# Fitting a nanobody to holo-[acyl-carrier-protein] synthase

How can a binder grip a surface where opposite charges sit side by side? This site on Bifidobacterium holo-[acyl-carrier-protein] synthase mixes acidic side chains and arginines with small nonpolar patches, spread over helices and loops. A binder must accommodate both charge and shape.

Target sequence: MLGLGHDVVDVGAFAEQLEMPGTRMTRLFSARECRQASLRASIKHDGEALHLAAKWAAKESVVKAWCEALVGRGITERPYTVDDTPWSRIEIVDDATGCPRVVMAAEVHVELCRSLAVTESAEPVWHVSISHDGGIASAVAVLDMRE

Starting nanobody: QVQLVESGGGLVQAGDSLRLSCAASGRIYSNDLMGWFRQALGKEREFVAVILWGGGVTYYTDSVKGRFTISRDNAKNTVYLQMNSLKPEDTAVYYCARDTGPITGRLSRPESYDYWGQGTQVTVSS

This is the structural model for those sequences.
């Protein structure tokens, strides 16, 4: 295990921010993520904001796990700044069984590999878990290396 | 000083293939990026493809996916661009680029690359 990240999101506060006129929060998600959140909300008869908040908690957990992996390797350089993080290209996508998966756009994946100084025999692997209850969305992400 | 020399350009017909080569004057290190950009007449230089030297991980602009393949030869310090199913829209000067500097997160931006070749012309006639 190279890194571990955890995040919690207040769903109510998140929903309020999504509804603000001129909000840029939908830019944090890809079209696919928005479609899946809407579909999930329809199936479960709850709010789209809940499912987007869950994906947001997971994205933040991924970035935290990435940062911890760099720190653990003594690497001080970061591929992205706080303002420059390509959130919509770090996707949290449900698989056919409904389990969340981390899907990085190819450009972000190159940066991940470069930042970790990955050799030809190693492959970064993500694990993510999400829960929500009591108005809170929570996610944990693990960055691992398959050799 | 690192020098990059492109070769393999030329005039071809739509549907043809070309292979571009870019030889580096010195050793390419595992954390280096090697890439291809192109510039059509009257347009800005645009990203085509990049390879991370040590791991061989690649990234392509959408318009070339499935048609172009970037590859490398460690022994020759050379990166290649295999261009298949060429279209008139691929007509441009193709530039080899190398980044040895700090990680930037902007692989598709020309500003992210330290060294450039002089370019090789590719012209695709209809």
């Amino acid at each position: 295990m190279l890194g571990l990240g955890h995040d919690v999101v207040d769903v109510g506060a998140f929903a309020e921010q999504l509804e603000m006129p001129g909000t840029r929060m939908t830019r944090l998600f890809s079209a696919r993520e928005c479609r899946q959140a809407s579909l999930r909300a329809s199936i479960k008869h709850d709010g789209e904001a809940l499912h987007l908040a869950a994906k947001w908690a997971a994205k933040e957990s991924v970035v935290k796990a990435w940062c911890e992996a760099l720190v653990g390797r003594g690497i001080t350089e970061r591929p992205y700044t706080v303002d420059d993080t390509p959130w919509s290209r770090i996707e949290i996508v449900d698989d056919a069984t409904g389990c969340p998966r981390v899907v990085m756009a190819a450009e972000v994946h190159v940066e991940l590999c470069r930042s970790l100084a990955v050799t030809e025999s190693a492959e970064p692997v993500w694990h993510v878990s999400i829960s929500h209850d009591g108005g809170i969305a929570s996610a944990v992400a693990v960055l691992d290396m398959r050799e | 000083q690192v020098q990059l020399v492109e070769s393999g350009g030329g005039l071809v017909q739509a549907g043809d293939s070309l292979r571009l080569s870019c030889a580096a004057s010195g050793r390419i290190y595992s954390n280096d990026l090697m890439g291809w950009f192109r510039q059509a007449l009257g347009k800005e230089r645009e990203f085509v493809a990049v390879i991370l030297w040590g791991g061989g991980v690649t990234y392509y602009t959408d318009s070339v996916k499935g048609r172009f393949t970037i590859s490398r030869d460690n022994a020759k310090n050379t990166v290649y661009l295999q261009m298949n199913s060429l279209k008139p829209e691929d007509t441009a000067v193709y530039y080899c680029a190398r980044d040895t500097g700090p990680i930037t997160g902007r692989l598709s931006r020309p500003e992210s690359y330290d060294y450039w070749g002089q370019g090789t012309q590719v012209t695709v006639s209809s």

All structures and outcomes here are computed, so any statement about binding is a prediction. Each candidate is compared with the baseline, the best design so far. Numbering runs sequentially along each chain rather than by an antibody scheme, and residues belong to the nanobody unless marked as the target's.

## Tyrosine in place of Leu107, lysine in place of Ser108

In the CDR3 loop, Leu107 rests against the target's helical Glu107, Val110 and Glu111, while Ser108 grazes target Glu107. The candidate ranks far worse, with no reliable binding arrangement predicted. Both new side chains are larger, so crowding is plausible, but either could be responsible.

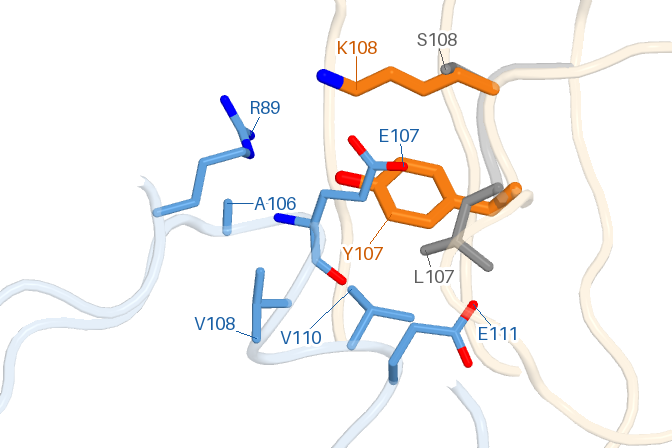
Tyr107 and Lys108, overlaid on the earlier pose near target Glu107, Val110 and Glu111, with old side chains gray, new ones orange and target residues blue. Here and below, any dashes link polar atoms that lie close in one sampled model; some don't hold up in repeat predictions, and the text doesn't count them.

## Arginine in place of Asp99, valine in place of Leu107

Asp99 in CDR3 holds target Arg114 through a salt bridge and a backbone hydrogen bond, and Leu107 lies against the helix. This pair ranks far better and becomes the baseline.

Arg99 forms a salt bridge with target Glu111 and packs against target Arg114 despite their like charges. Val107 keeps both glutamate contacts but loses target Val110. Meanwhile, Arg106 gains packing on target Tyr80 and Pro86, and Ser108 hydrogen-bonds to target Glu107. The loop may settle better, though the credit cannot be divided here.

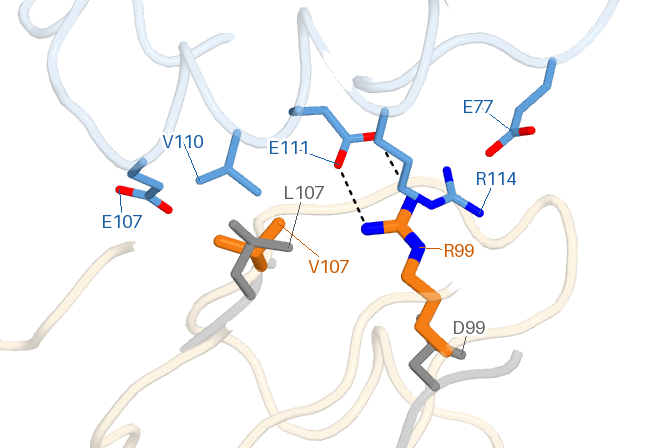
Arginine in place of Asp99 and valine in place of Leu107, with target Glu107, Glu111 and Arg114.

## Asparagine in place of Pro102

Pro102 in CDR3 leans on target Glu77. The substitution ranks better and is carried forward. Asn102 has no consistent target contact, and Arg99 stops packing on target Arg114, so contacts do not explain the gain. Removing proline's ring may let the loop relax.

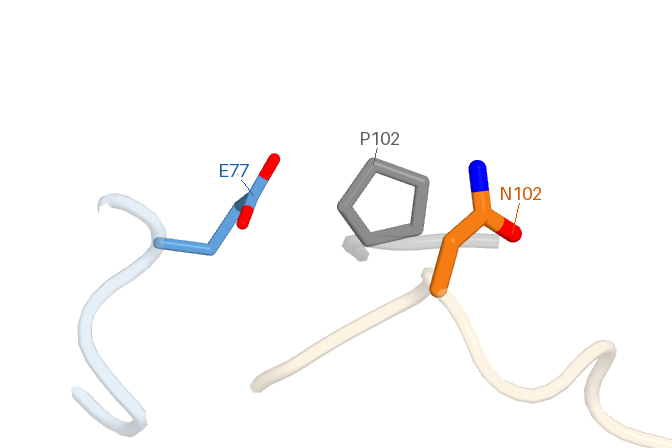
Asparagine in place of Pro102, near target Glu77.

## Aspartate in place of Gly105

Gly105 in CDR3 makes a backbone-to-backbone hydrogen bond with target Pro79. With aspartate, the design ranks far worse and has no dependable pose. So close an approach may leave no room for a side chain, especially an acidic one near target Asp84.

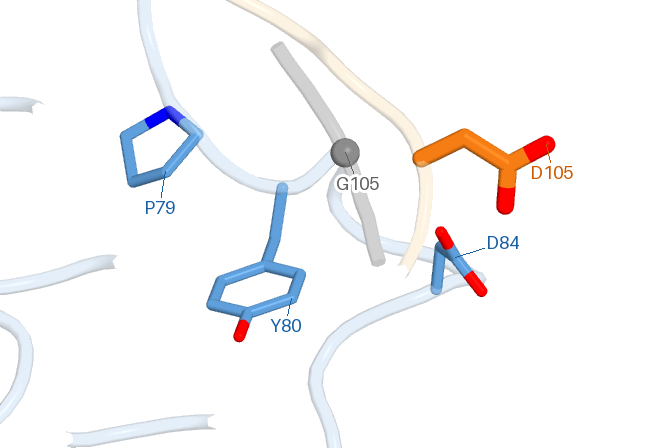
Aspartate in place of Gly105, with target Pro79, Tyr80 and Asp84.

## Lysine in place of Ser108

Ser108 lies at the edge of target Glu107. Changed on its own, it gives a candidate that ranks far worse, with no convincing docked structure. Lysine could in principle pair with glutamate, but its length, or repulsion from nearby target Arg89, may prevent that.

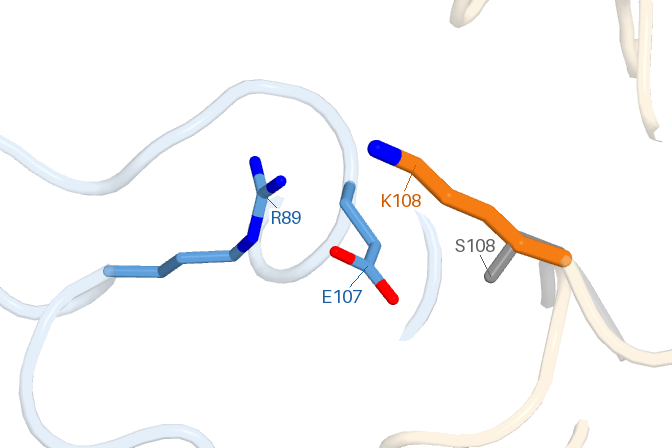
Lysine in place of Ser108, overlaid on the earlier pose with target Arg89 and Glu107.

## Lysine in place of Leu52

In CDR2, Leu52 covers target Cys113 and Arg114. The lysine version ranks far worse. It retains that packing and hydrogen-bonds to the backbone of target Val118, while Leu33 gains target Val110. However, Thr104 loses its hold on target Arg78 and Pro79. A positive charge beside target Arg114 may unsettle the wider interface.

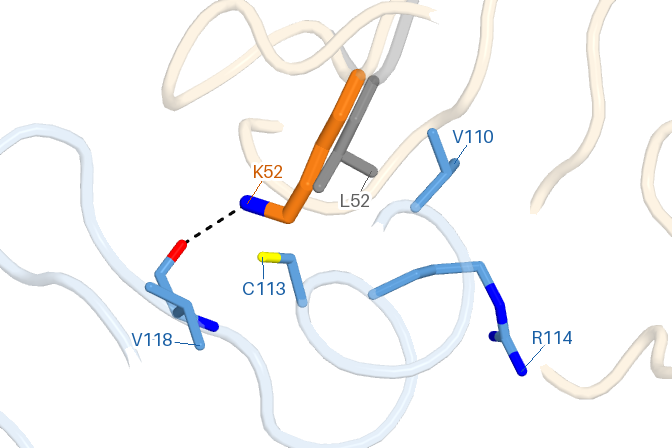
Lysine in place of Leu52, with target Cys113, Arg114 and Val118.

## Phenylalanine in place of Arg109

Arg109 in CDR3 forms a salt bridge with target Asp84. Phenylalanine here ranks far worse and finds no lasting partner. Arg106 also loses its bridge to that aspartate, and Thr104 leaves target Arg78 and Pro79. Arg109 therefore seems to help anchor this whole stretch.

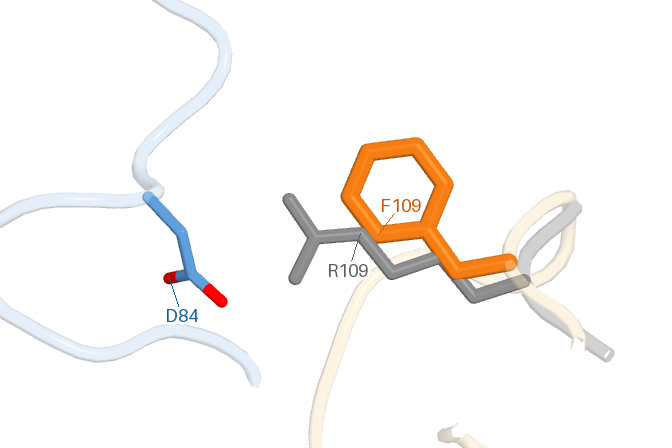
Phenylalanine in place of Arg109, near target Asp84.

## Proline in place of Leu52, tyrosine in place of Thr104

Leu52 sits on target Cys113 and Arg114. Thr104 in CDR3 hydrogen-bonds to the backbone of target Arg78 and touches target Pro79. Together the substitutions rank far worse, and the complex cannot be modelled confidently. Proline could distort CDR2, or tyrosine could crowd the target loop.

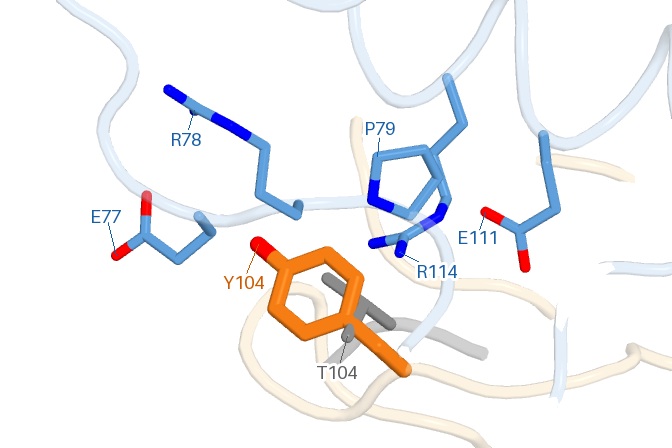
Tyrosine in place of Thr104, with target Arg78, Pro79 and Arg114.

## Isoleucine in place of Val57

Val57 in CDR2 meets the nonpolar patch of target Val110 and Cys113. The candidate ranks far worse. Ile57 touches the same residues, and Asn31, Arg99 and Ile103 even gain contacts with target Arg114. The contacts offer no explanation, though the extra carbon might disturb a snug fit.

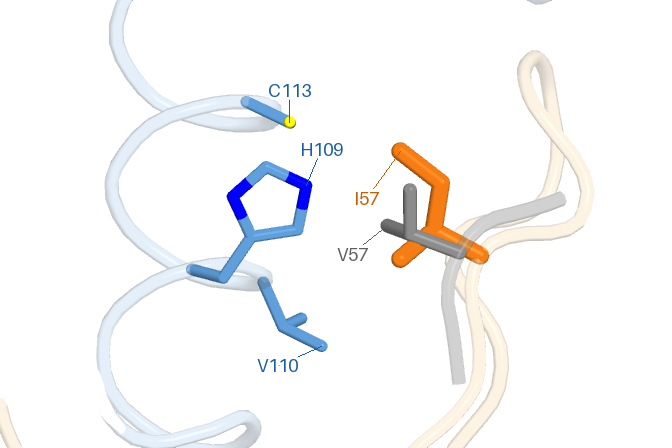
Isoleucine in place of Val57, with target Val110 and Cys113.

## Arginine in place of Asn31, valine in place of Arg106

Asn31 in CDR1 touches target Ala117. Arg106 in CDR3 lies against target Tyr80, Asp84 and Pro86, binding the aspartate by both a salt bridge and a hydrogen bond to its backbone. This combination ranks far worse.

Val106 keeps only target Tyr80. Arg31 still touches target Ala117 and hydrogen-bonds to the backbone of target Arg114, but brings like charges together. Both the lost bridge and the repulsion could contribute.

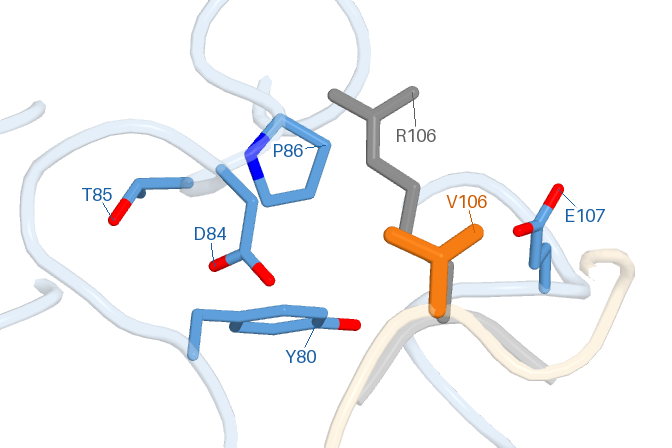
Valine in place of Arg106, with target Tyr80, Asp84 and Pro86.

## Leucine in place of Val107

Val107 rests on target Glu107. Restoring the original leucine ranks far worse. Leu107 regains target Val110 and adds a backbone hydrogen bond to target Glu107, but Thr104 loses its bond to target Arg78. Valine thus matters in its own right in this baseline, perhaps because its compactness lets CDR3 meet helix and loop together.

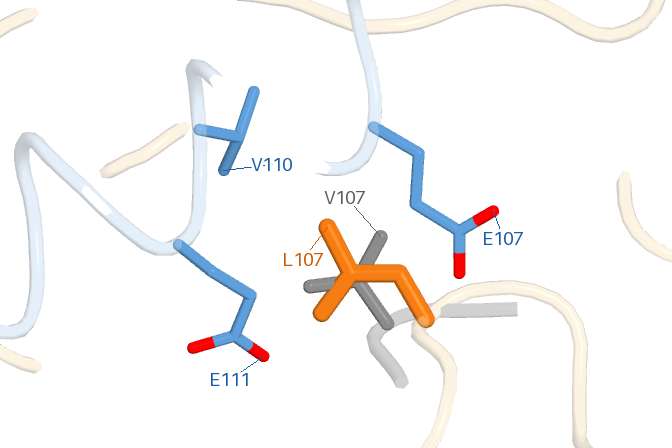
Leucine in place of Val107, with target Glu107, Val110 and Glu111.

## Proline in place of Val107, aspartate in place of Arg109

Val107 contacts target Glu107, and Arg109 pairs with target Asp84. The double substitution ranks far worse, leaving the pose uncertain. Aspartate would turn attraction into repulsion and proline would constrain the backbone, but their effects are not separated.

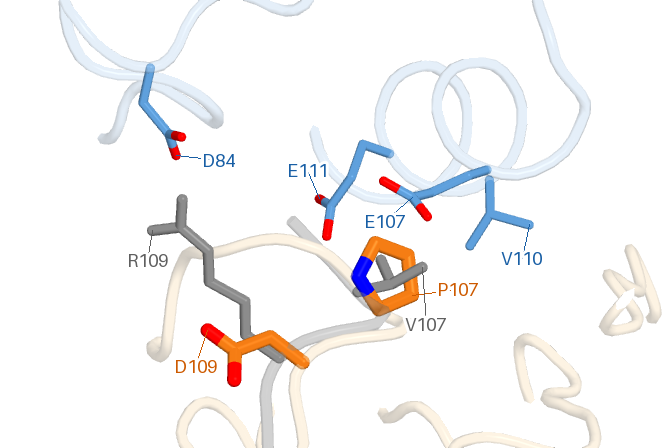
Proline in place of Val107 and aspartate in place of Arg109, with target Asp84 and Glu107.

## Tyrosine in place of Leu52

Leu52 still packs against target Cys113 and Arg114. Tyrosine ranks better and joins the baseline. It keeps both contacts, reaches target Ala117 and hydrogen-bonds to the backbone of target Val118. Lysine also reached that backbone, so the advantage probably lies in doing so with a broad, uncharged ring suited to lying beside arginine.

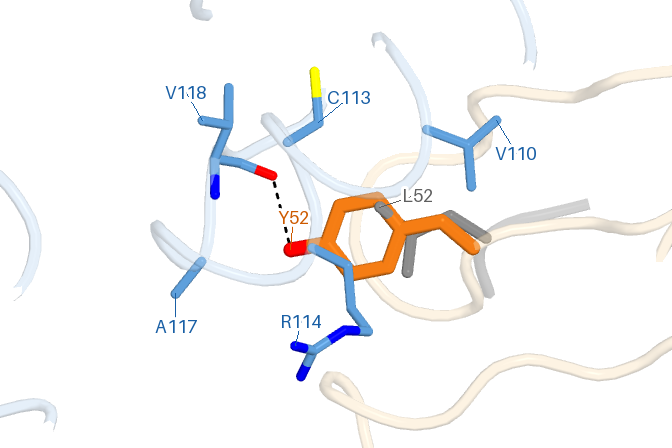
Tyrosine in place of Leu52, with target Cys113, Arg114, Ala117 and Val118.

## Tryptophan in place of Tyr59

Tyr59 in CDR2 lies over target Ala106 and Glu107. With tryptophan, the candidate ranks worse. The packing partners are unchanged, but Ser108 loses its hydrogen bond to target Glu107, possibly because the larger ring shifts that glutamate.

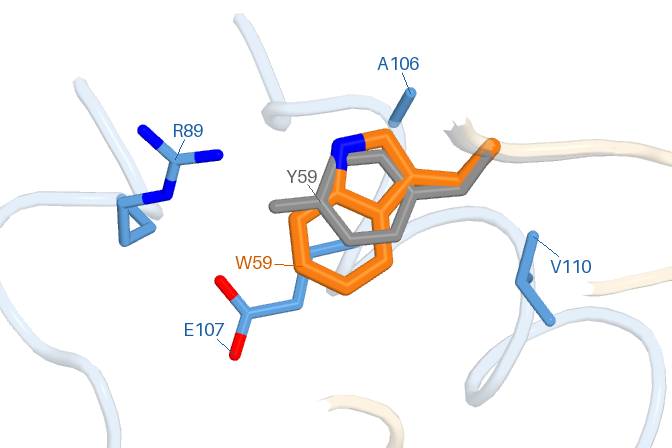
Tryptophan in place of Tyr59, with target Ala106 and Glu107.

## Aspartate in place of Tyr59, tyrosine in place of Arg99

Tyr59 covers target Ala106 and Glu107, while Arg99 pairs with target Glu111 close to target Arg114. The result ranks worse.

Asp59 keeps the packing but places a negative charge beside target Glu107. Tyr99 packs on target Arg114 and gives up the salt bridge. Ser108 loses its hydrogen bond, and Thr104 trades its loop packing for a bond to target Arg114. Poorer charge matching at either position may outweigh new contacts from Asn31 and Val57.

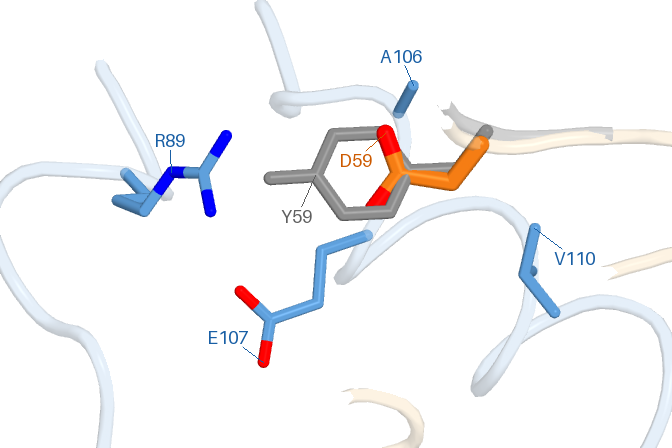
Aspartate in place of Tyr59, with target Ala106 and Glu107.

## Lysine in place of Ser108, alongside Tyr52

In this baseline, Ser108 hydrogen-bonds to target Glu107. Lysine again ranks far worse and yields no trustworthy pose, supporting the inference that this position suits a short, neutral side chain.

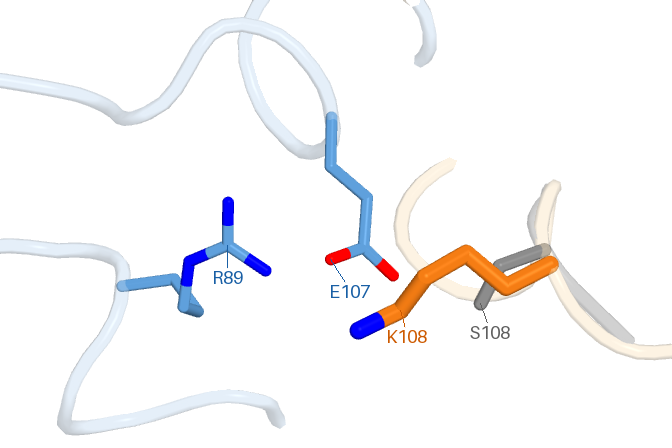
Lysine in place of Ser108, overlaid on the earlier pose beside target Arg89 and Glu107.

## Isoleucine in place of Thr58

Thr58 in CDR2 only brushes target Ala106 and Val110. The substitution ranks worse. Ile58 remains just as peripheral, and Val107 gains packing on target Glu107. These contacts leave the decline unexplained.

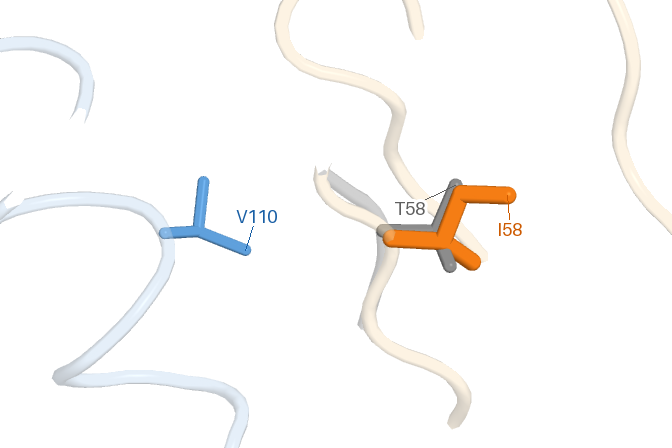
Isoleucine in place of Thr58, near target Val110.

## What this target wants from a binder

The best design carries Tyr52, Arg99, Asn102 and Val107. It ranks far better than the starting nanobody, and its interface is predicted with confidence.

Final nanobody: QVQLVESGGGLVQAGDSLRLSCAASGRIYSNDLMGWFRQALGKEREFVAVIYWGGGVTYYTDSVKGRFTISRDNAKNTVYLQMNSLKPEDTAVYYCARRTGNITGRVSRPESYDYWGQGTQVTVSS

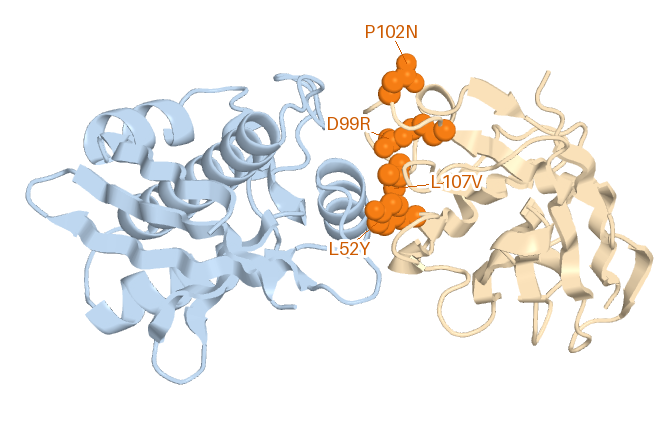
The final complex, with the target pale blue, the nanobody pale orange and the changed side chains as orange spheres.

The predictions favor positive charges placed at specific acids: Arg106 and Arg109 at target Asp84, Arg99 at target Glu111, and the untested framework Arg72 at target Glu120. Along the helix, they favor uncharged packing, with Tyr52 at target Cys113 and Arg114, Val57 at target Val110, and Tyr59 at target Ala106 and Glu107.

Elsewhere in CDR3, small residues fare best. Thr104 and Gly105 bond to the target loop's backbone, Val107 stays compact, and Ser108 bonds to target Glu107. Position 102 does better with asparagine than proline, even without a steady contact.

The predictions argue against lysine at 52 or 108, aspartate at 105, extra bulk at 57, 58, 59 or 107, and removing the arginines that face target Asp84. Added contacts can accompany a worse rank, so check what each substitution does to the rest of the interface.